# Substitutions in an antibody Fv against cytochrome c-554

Target, cytochrome c-554 (cycF) from Cereibacter sphaeroides: QDARQIERMIEGRHGLMTLMAHELGKLGGMAKEETPYDAEVAGKAASNLSALASVISPELFPKGSAVGEAEDSEALPAIWEKPDDFAQKISGMEEAAAKMQAAAGTDLASLQGAMRDLGAACGSCHETYRQKD

Starting Fv: VH: QVQLVESGGGVVQPGRSLRLSCTASGFTFSSYTVHWVRQAPGKGLEWVAAIWYDGSKKYYAESVKGRFTISRDNSKNILFLQMDSLRLEDTAVYYCARGDYIWGSYRSYYFDYWGQGTLVTFSS VL: DIQMTQSPSSVSASVGDRVTITCRASQGISNYLAWYQQKPGKAPKLLIYAASSLESGVPSRFSGSGSGSDFTLTISSLQPEDFATYYCQQYYSFPLTFGGGTKVEHK

Modelled complex:
């Protein structure tokens, strides 16, 4: 039961991150001017991203689910060694997503400024807590 | 906490050279475009130079082209400004400032964090 | 180069006053405009980006408006800590340029 639950949490957080990357891809494409700015698409993507960020919780990172402990995990042991810093990084991602939600539907320049902060928040967390390829 | 700390300012003679440094901490320095901005005493702000996150592109204000060189060492988190052929009009507090993330992909060329500055002045 | 003209150069105001500062660009710059606050002996602090978007941690009494070439920074009810010099900055194109500044000072 515990091993099955660990596998479900790893699958769940992988899916969560994949959906977040999907929404980030839409916002990033507009920010880089690779796709046309569309306020409704941007607003929806930002709303979805904010909702997805709010689901990140300690439940998705049970002990025993680190890389090397569980199959298919990319989560570094630092998550459990520095729980306060990990929580701060998650809070930073939630704050940056909220900023994007407020800015994305306004205009391209507002989206670009919020993406600057959101990109940095995502990178900061992965630099410390995700196994690198 | 993001920090930018400038050093290397001082009193110099016209025509001489000076090298400013800016040490960055609390963020991934190698992912940001960084800038030098100066302010002459009692005057407004003047942008001086920019360097892309990876050092691949550099931009200069016309007033300093050919005399100043911006550079960075991403392994040490240091931004530099080499100032050659200094003139009296270069008298200013020099700030380093954090700009856009990943070489302007987001076209966000405004400055969210600044150092406290280092003063460059001249002796007669 | 894009010239940024701020007005007024100074304004005398009292706590509680509504203060309006304008910035005009010499050509259209869309919404690529930022506002900064600077107190004596300190580095500038970012207030607003993209003409109207409030930077995190900046009080809501600050607001920005405008697009194209004419922009406004408004302080809805001046507080004692708001006496400072304010700068606009365009980031539409290099070279990046600032306005000349507006000093908000005690009446």
């Amino acid at each position: 039961q515990d091993a099955r639950q660990i596998e479900r949490m790893i699958e769940g957080r992988h899916g969560l991150m994949t959906l977040m990357a999907h929404e980030l891809g839409k916002l990033g494409g507009m920010a880089k001017e690779e796709t046309p700015y569309d306020a409704e698409v941007a607003g929806k993507a930002a709303s979805n991203l904010s909702a997805l960020a709010s689901v990140i919780s300690p439940e998705l990172f049970p002990k025993g689910s680190a890389v090397g402990e569980a199959e298919d995990s990319e989560a570094l042991p630092a998550i459990w060694e520095k729980p306060d810093d990990f929580a701060q990084k998650i809070s930073g991602m939630e704050e940056a997503a909220a900023k994007m939600q407020a800015a994305a539907g306004t205009d391209l320049a507002s989206l670009q400024g919020a993406m600057r902060d959101l990109g940095a928040a995502c990178g900061s967390c992965h630099e410390t807590y995700r196994q690198k390829d | 906490q993001v920090q930018l700390v400038e050093s290397g300012g001082g009193v110099v003679q016209p025509g001489r050279s000076l090298r400013l440094s800016c040490t960055a901490s609390g963020f991934t320095f190698s992912s940001y475009t960084v800038h030098w901005v100066r302010q002459a005493p009692g005057k407004g702000l003047e942008w001086v130079a920019a360097i892309w996150y990876d050092g691949s592109k550099k931009y200069y204000a016309e007033s300093v082209k050919g005399r100043f060189t911006i550079s960075r060492d991403n392994s040490k988190n240091i931004l530099f400004l080499q100032m050659d052929s200094l003139r009296l009009e270069d008298t200013a507090v020099y700030y380093c400032a954090r700009g856009d993330y990943i070489w302007g992909s987001y076209r966000s060329y405004y400055f969210d964090y600044w150092g406290q500055g280092t003063l460059v002045t001249f002796s007669s | 180069d894009i010239q940024m003209t701020q007005s007024p150069s100074s304004v005398s105001a009292s706590v509680g006053d509504r203060v309006t500062i304008t910035c005009r660009a010499s050509q259209g710059i869309s919404n690529y405009l930022a506002w900064y606050q600077q107190k004596p002996g300190k580095a500038p602090k970012l207030l607003i980006y993209a003409a109207s978007s409030l930077e995190s941690g900046v009080p809501s009494r600050f607001s920005g408006s405008g697009s194209g070439s004419d922009f406004t920074l408004t302080i809805s009810s001046l507080q004692p800590e708001d006496f400072a010099t304010y700068y606009c900055q365009q980031y539409y194109s290099f070279p990046l340029t600032f306005g000349g500044g507006t000093k908000v000072e005690h009446k």

All structures and binding outcomes here were computational predictions, and none was measured. Binder residues carry H: (heavy) or L: (light), target residues have no prefix, and numbering is sequential along each chain.

The site was mostly helical. Arg116 formed a salt bridge with H:Asp112 and hydrogen bonds with the CDR-H3 backbone. The light chain met Lys99 and the stretch from Asp107 to Gly113, while H:Thr28 reached Glu127. Each variant was built on and compared with the parent sequence, the best design up to that point.

## The acidic residues Asp107 and Glu127

For H:R98K + L:N31S, predicted binding was probably lower. L:Ser31 kept the asparagine's hydrogen bond to Asp107. H:Lys98 lost a backbone hydrogen bond to Arg116 while remaining near its positive charge, and H:Ser108 lost its bond to the Gln112 backbone. These losses may have mattered, and neither substitution was kept.

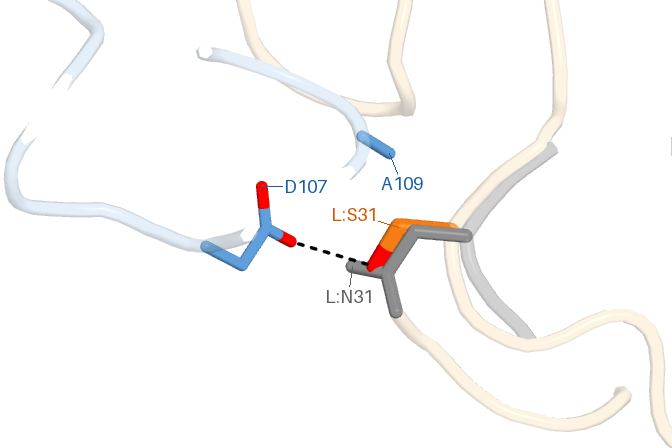
L:N31S beside Asp107 and Ala109, with the old side chain gray, the new one orange and target residues blue. Only one of the repeated predictions is pictured each time, with dashes for its possible hydrogen bonds; the text goes by what most predictions agree on, which may be fewer bonds.

Binding was next computed for H:T28R + L:N31S, and the result was a gain over the parent sequence. H:Arg28 packed against Glu127 and replaced the threonine's hydrogen bond with a salt bridge, pairing opposite charges. L:Ser31 again bonded to Asp107. Their contributions were not separated, and both were carried forward.

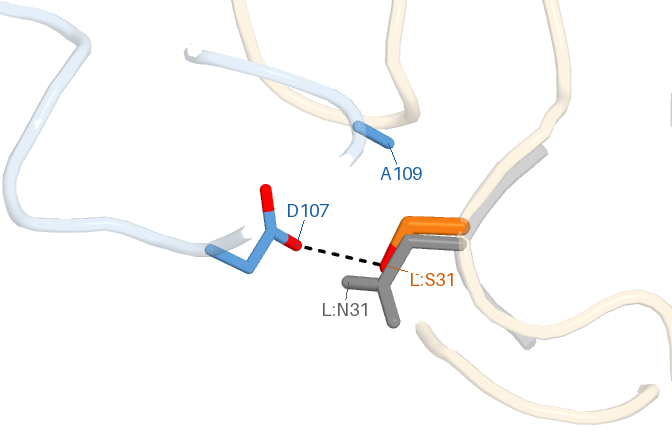
L:N31S with target residues Asp107 and Ala109.

In this model, H:R28T + L:S30N appeared to leave the binder no better or worse at binding. The restored threonine made no stable contact, and neither residue at L:30 engaged the target. The Glu127 salt bridge therefore seemed dispensable. The parent sequence stayed.

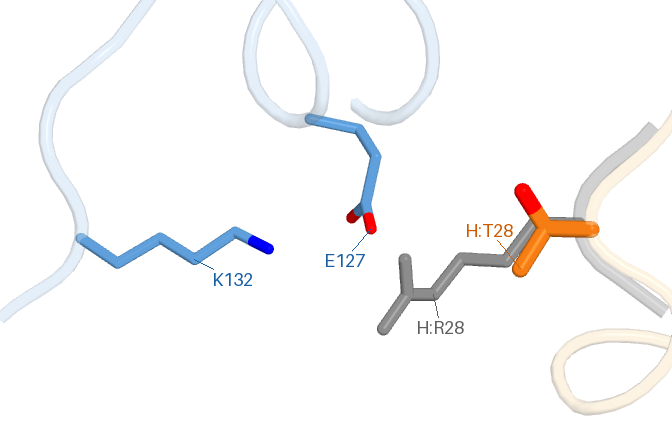
H:R28T near Glu127 and Lys132.

## The helix around Ser110

The H:R28T + L:S53H variant was predicted to engage the target about as strongly as the parent sequence did. In CDR-L2, histidine preserved the serine's hydrogen bond to Ser110 and added packing against Ala103 and Ser110. H:28 traded its salt bridge for a hydrogen bond, and CDR-H3 contacts shifted. Gains and losses may have cancelled, and the variant was set aside.

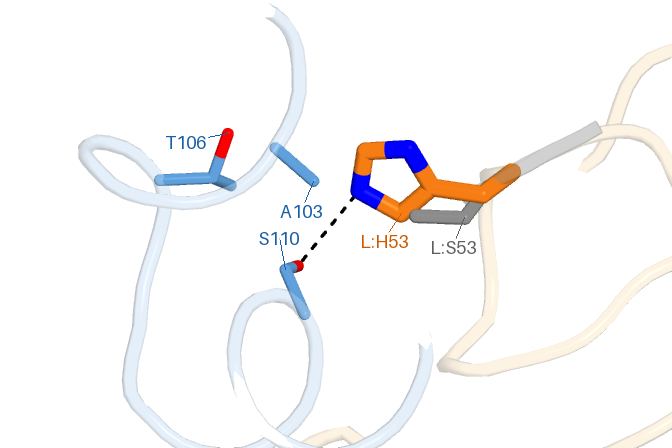
L:S53H among Ala103, Thr106 and Ser110.

Entry — H:R28T + L:A50G: a predicted improvement on the parent sequence. L:Ala50 had rested against Ala109 and Ser110, whereas glycine only grazed them and Asp107. Neighbouring L:Tyr49 gained packing on Ser110, and H:Thr28 hydrogen-bonded to Glu127 in place of the salt bridge. Removing a methyl group may have let the loop settle differently, although glycine was not tested alone. Both substitutions entered the parent sequence.

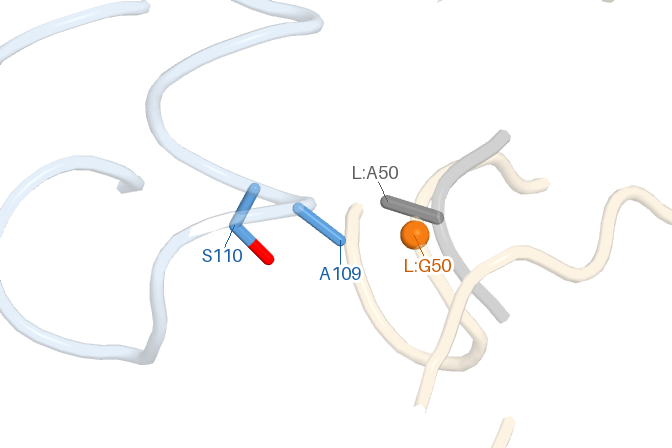
L:A50G opposite Ala109 and Ser110.

For L:G50A + L:S56R, modelled binding was steady. Alanine regained its contacts with Ala109 and Ser110 as L:Tyr49 lost Ser110. L:Ser56 had only brushed Lys99, while the longer arginine formed a salt bridge with Glu95. With no net benefit, the pair was dropped.

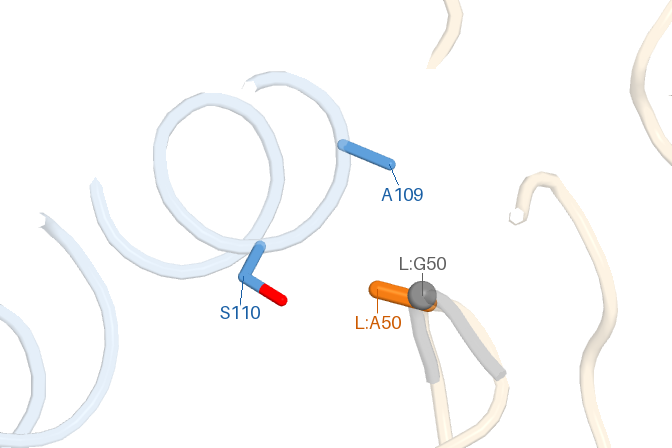
L:G50A beside Ala109 and Ser110.

The calculation for L:S30Y + L:G50A gave parity with the parent sequence. Tyrosine, like serine, found no lasting partner at L:30, and alanine again lay against Ala109 and Ser110. Several CDR-H3 contacts were exchanged. Any advantage of glycine thus seemed to depend on context. Neither substitution was retained.

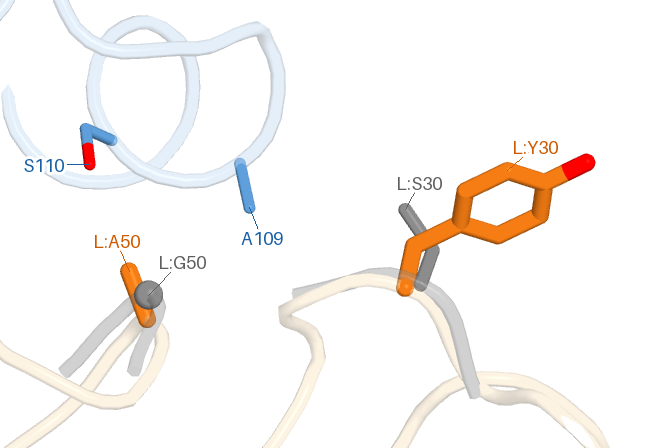
L:G50A and L:S30Y, shown with Ala109 and Ser110.

## The CDR3 loops and Arg116

In this model, H:A50V + H:S105T + H:S108T appeared to leave binding about where it was. H:50 made no stable target contact before or after, and H:105 moved from Arg116 to Lys32. With its extra methyl group, H:Thr108 packed against Gln112 and Arg116, keeping the backbone bond to Arg116 but losing the one to Gln112. H:Asp100 gained a salt bridge to Arg116, while H:Tyr101 and H:Trp103 lost contacts. The parent sequence was unchanged.

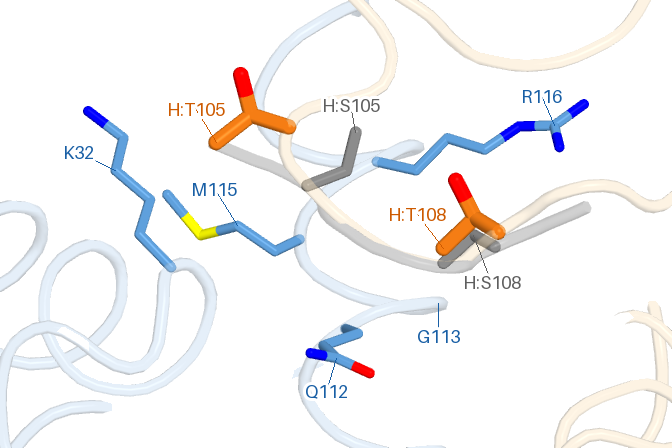
H:S108T and H:S105T with Lys32, Gln112 and Arg116.

The L:G50A + L:Y91H variant was predicted to engage the target less strongly than the parent sequence did. Alanine packed against Ala109 alone, and neither residue at L:91 held a target contact. Despite some gains elsewhere, H:Tyr106 lost Ala31 and Lys32, and H:Tyr110 lost its bond to the Gly113 backbone. L:Tyr91 may support CDR-H3 indirectly, but the contacts did not establish this. The variant was discarded.

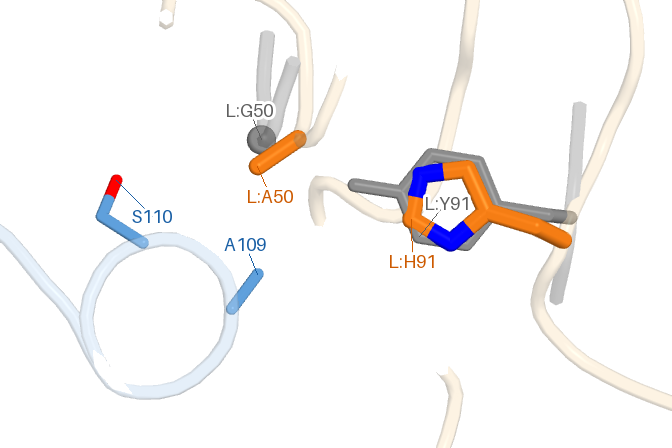
L:G50A and L:Y91H, shown with Ala109 and Ser110.

Entry — H:G99D + L:G50A: a large predicted regression from the parent sequence. No reliable bound arrangement emerged, so new contacts could not be read. H:Gly99 had bonded to Arg116 through its backbone. Since alanine at L:50 had been tolerated before, aspartate was the likelier cause: despite its complementary charge, it may have crowded or distorted the loop. The pair was rejected.

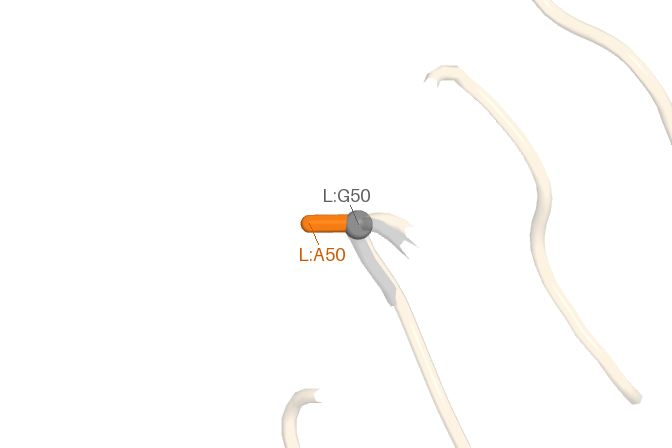
L:G50A with the old binder laid onto the new pose and no target residue near enough to draw.

For H:S108T + L:S53N + L:S56T, predicted binding was slightly higher. H:Thr108 again exchanged its Gln112 hydrogen bond for packing on Gln112 and Arg116. The larger, still polar L:Asn53 kept the Ser110 hydrogen bond and added packing, while L:Thr56, like serine, only skimmed Lys99. H:Asp100 gained its Arg116 salt bridge as H:Tyr101 and H:Tyr110 lost contacts. Closer packing may have helped, though no single substitution could be credited. All three were carried forward.

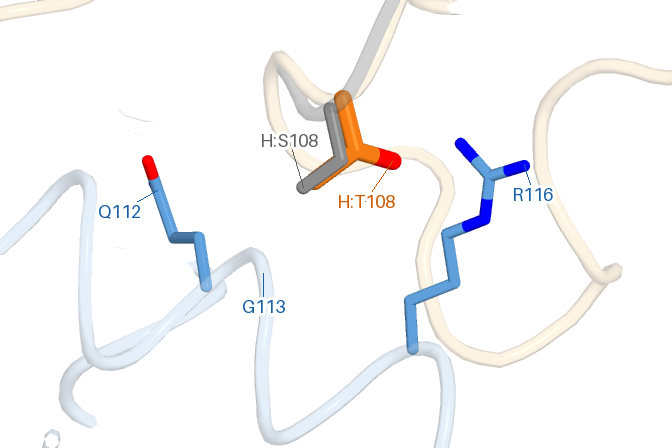
H:S108T beside Gln112, Gly113 and Arg116.

Binding was computed for H:T108D + L:A34N + L:G50A, and the result was a large loss relative to the parent sequence. The complex could not be modelled with confidence. Aspartate may have disrupted the threonine's fit against Gln112 and Arg116, or asparagine may have crowded the Fv at L:34, which had no stable target contact. None of the three was kept.

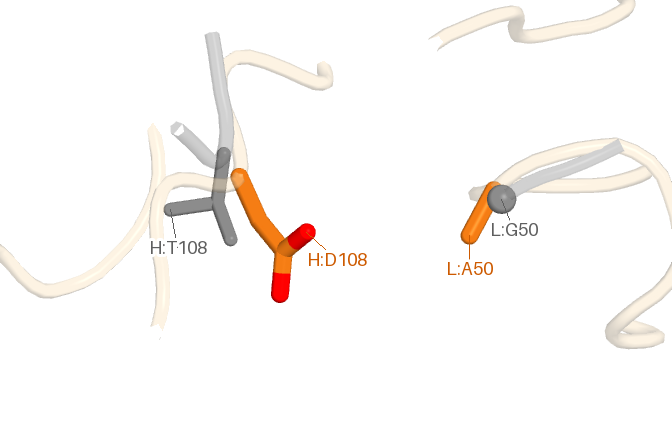
H:T108D and L:G50A with the old binder overlaid on the new pose and no target residue within drawing range.

In this model, H:R98E + H:D112Y + L:L54E appeared to leave the binder worse at binding. Neutral H:Tyr112 could not replace the aspartate's salt bridge to Arg116, and the H:Asp100 bridge also disappeared. H:Glu98, like the arginine before it, scarcely reached Arg116, and L:54 lost its faint contact with Lys99. Losing both bridges plausibly outweighed a new one between H:Arg107 and Glu33. The parent sequence stood.

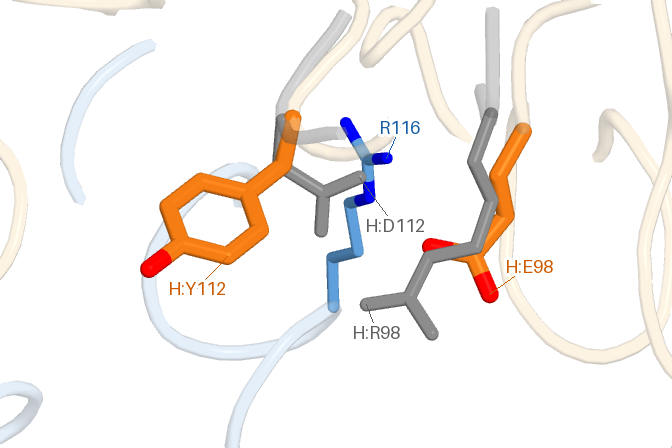
H:D112Y and H:R98E around Arg116.

## CDR-H1 and Glu127

The H:S31R + L:G50A variant was predicted to engage the target about as strongly as the parent sequence did. H:Arg31 formed a salt bridge with Glu127 where serine had no stable contact, and alanine packed against Ala109 and Ser110. However, H:Thr28 lost Glu127 and H:Asp100 lost its Arg116 bridge, perhaps offsetting the gains. The variant was not adopted.

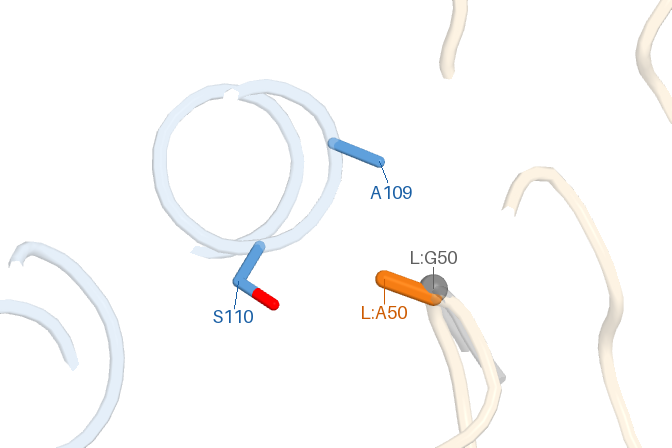
L:G50A facing Ala109 and Ser110.

## The whole interface

The best design carried H:S108T + L:N31S + L:A50G + L:S53N + L:S56T. Its predicted binding was far better than that of the starting Fv, with moderate confidence in the modelled interface.

Final Fv: VH: QVQLVESGGGVVQPGRSLRLSCTASGFTFSSYTVHWVRQAPGKGLEWVAAIWYDGSKKYYAESVKGRFTISRDNSKNILFLQMDSLRLEDTAVYYCARGDYIWGSYRTYYFDYWGQGTLVTFSS VL: DIQMTQSPSSVSASVGDRVTITCRASQGISSYLAWYQQKPGKAPKLLIYGASNLETGVPSRFSGSGSGSDFTLTISSLQPEDFATYYCQQYYSFPLTFGGGTKVEHK

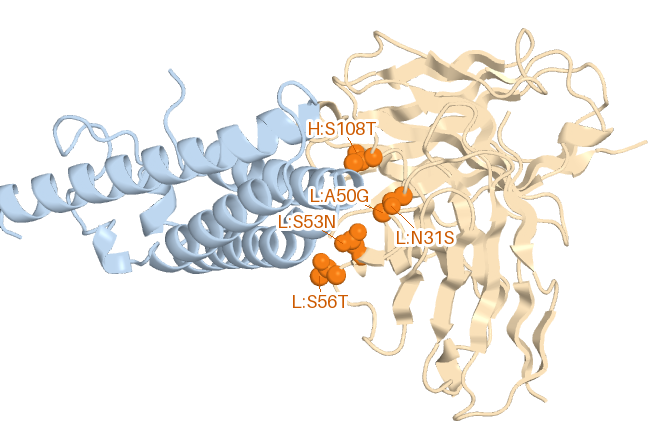
The final complex, with the target pale blue, the binder pale orange and side chains that differ from the start as orange spheres.

The predictions favored a binder that surrounds Arg116, with aspartates at H:100 and H:112 and backbone hydrogen bonds from H:Gly99, H:Thr108 and H:Tyr110. Aromatic residues at H:101, H:103, H:106, L:32 and L:49 covered the nearby helical surfaces. Small or medium polar side chains suited L:31 at Asp107, L:53 at Ser110 and H:28 at Glu127, while L:Glu55 paired with Lys99. The best design had glycine at L:50, although alanine was often tolerated.

Extra salt bridges to Glu127 or Glu95 brought no consistent predicted gain. The predictions disfavored variants that placed aspartate at H:99 or H:108, enlarged L:Ala34, or replaced H:Asp112 or L:Tyr91, though each change was tested only alongside others.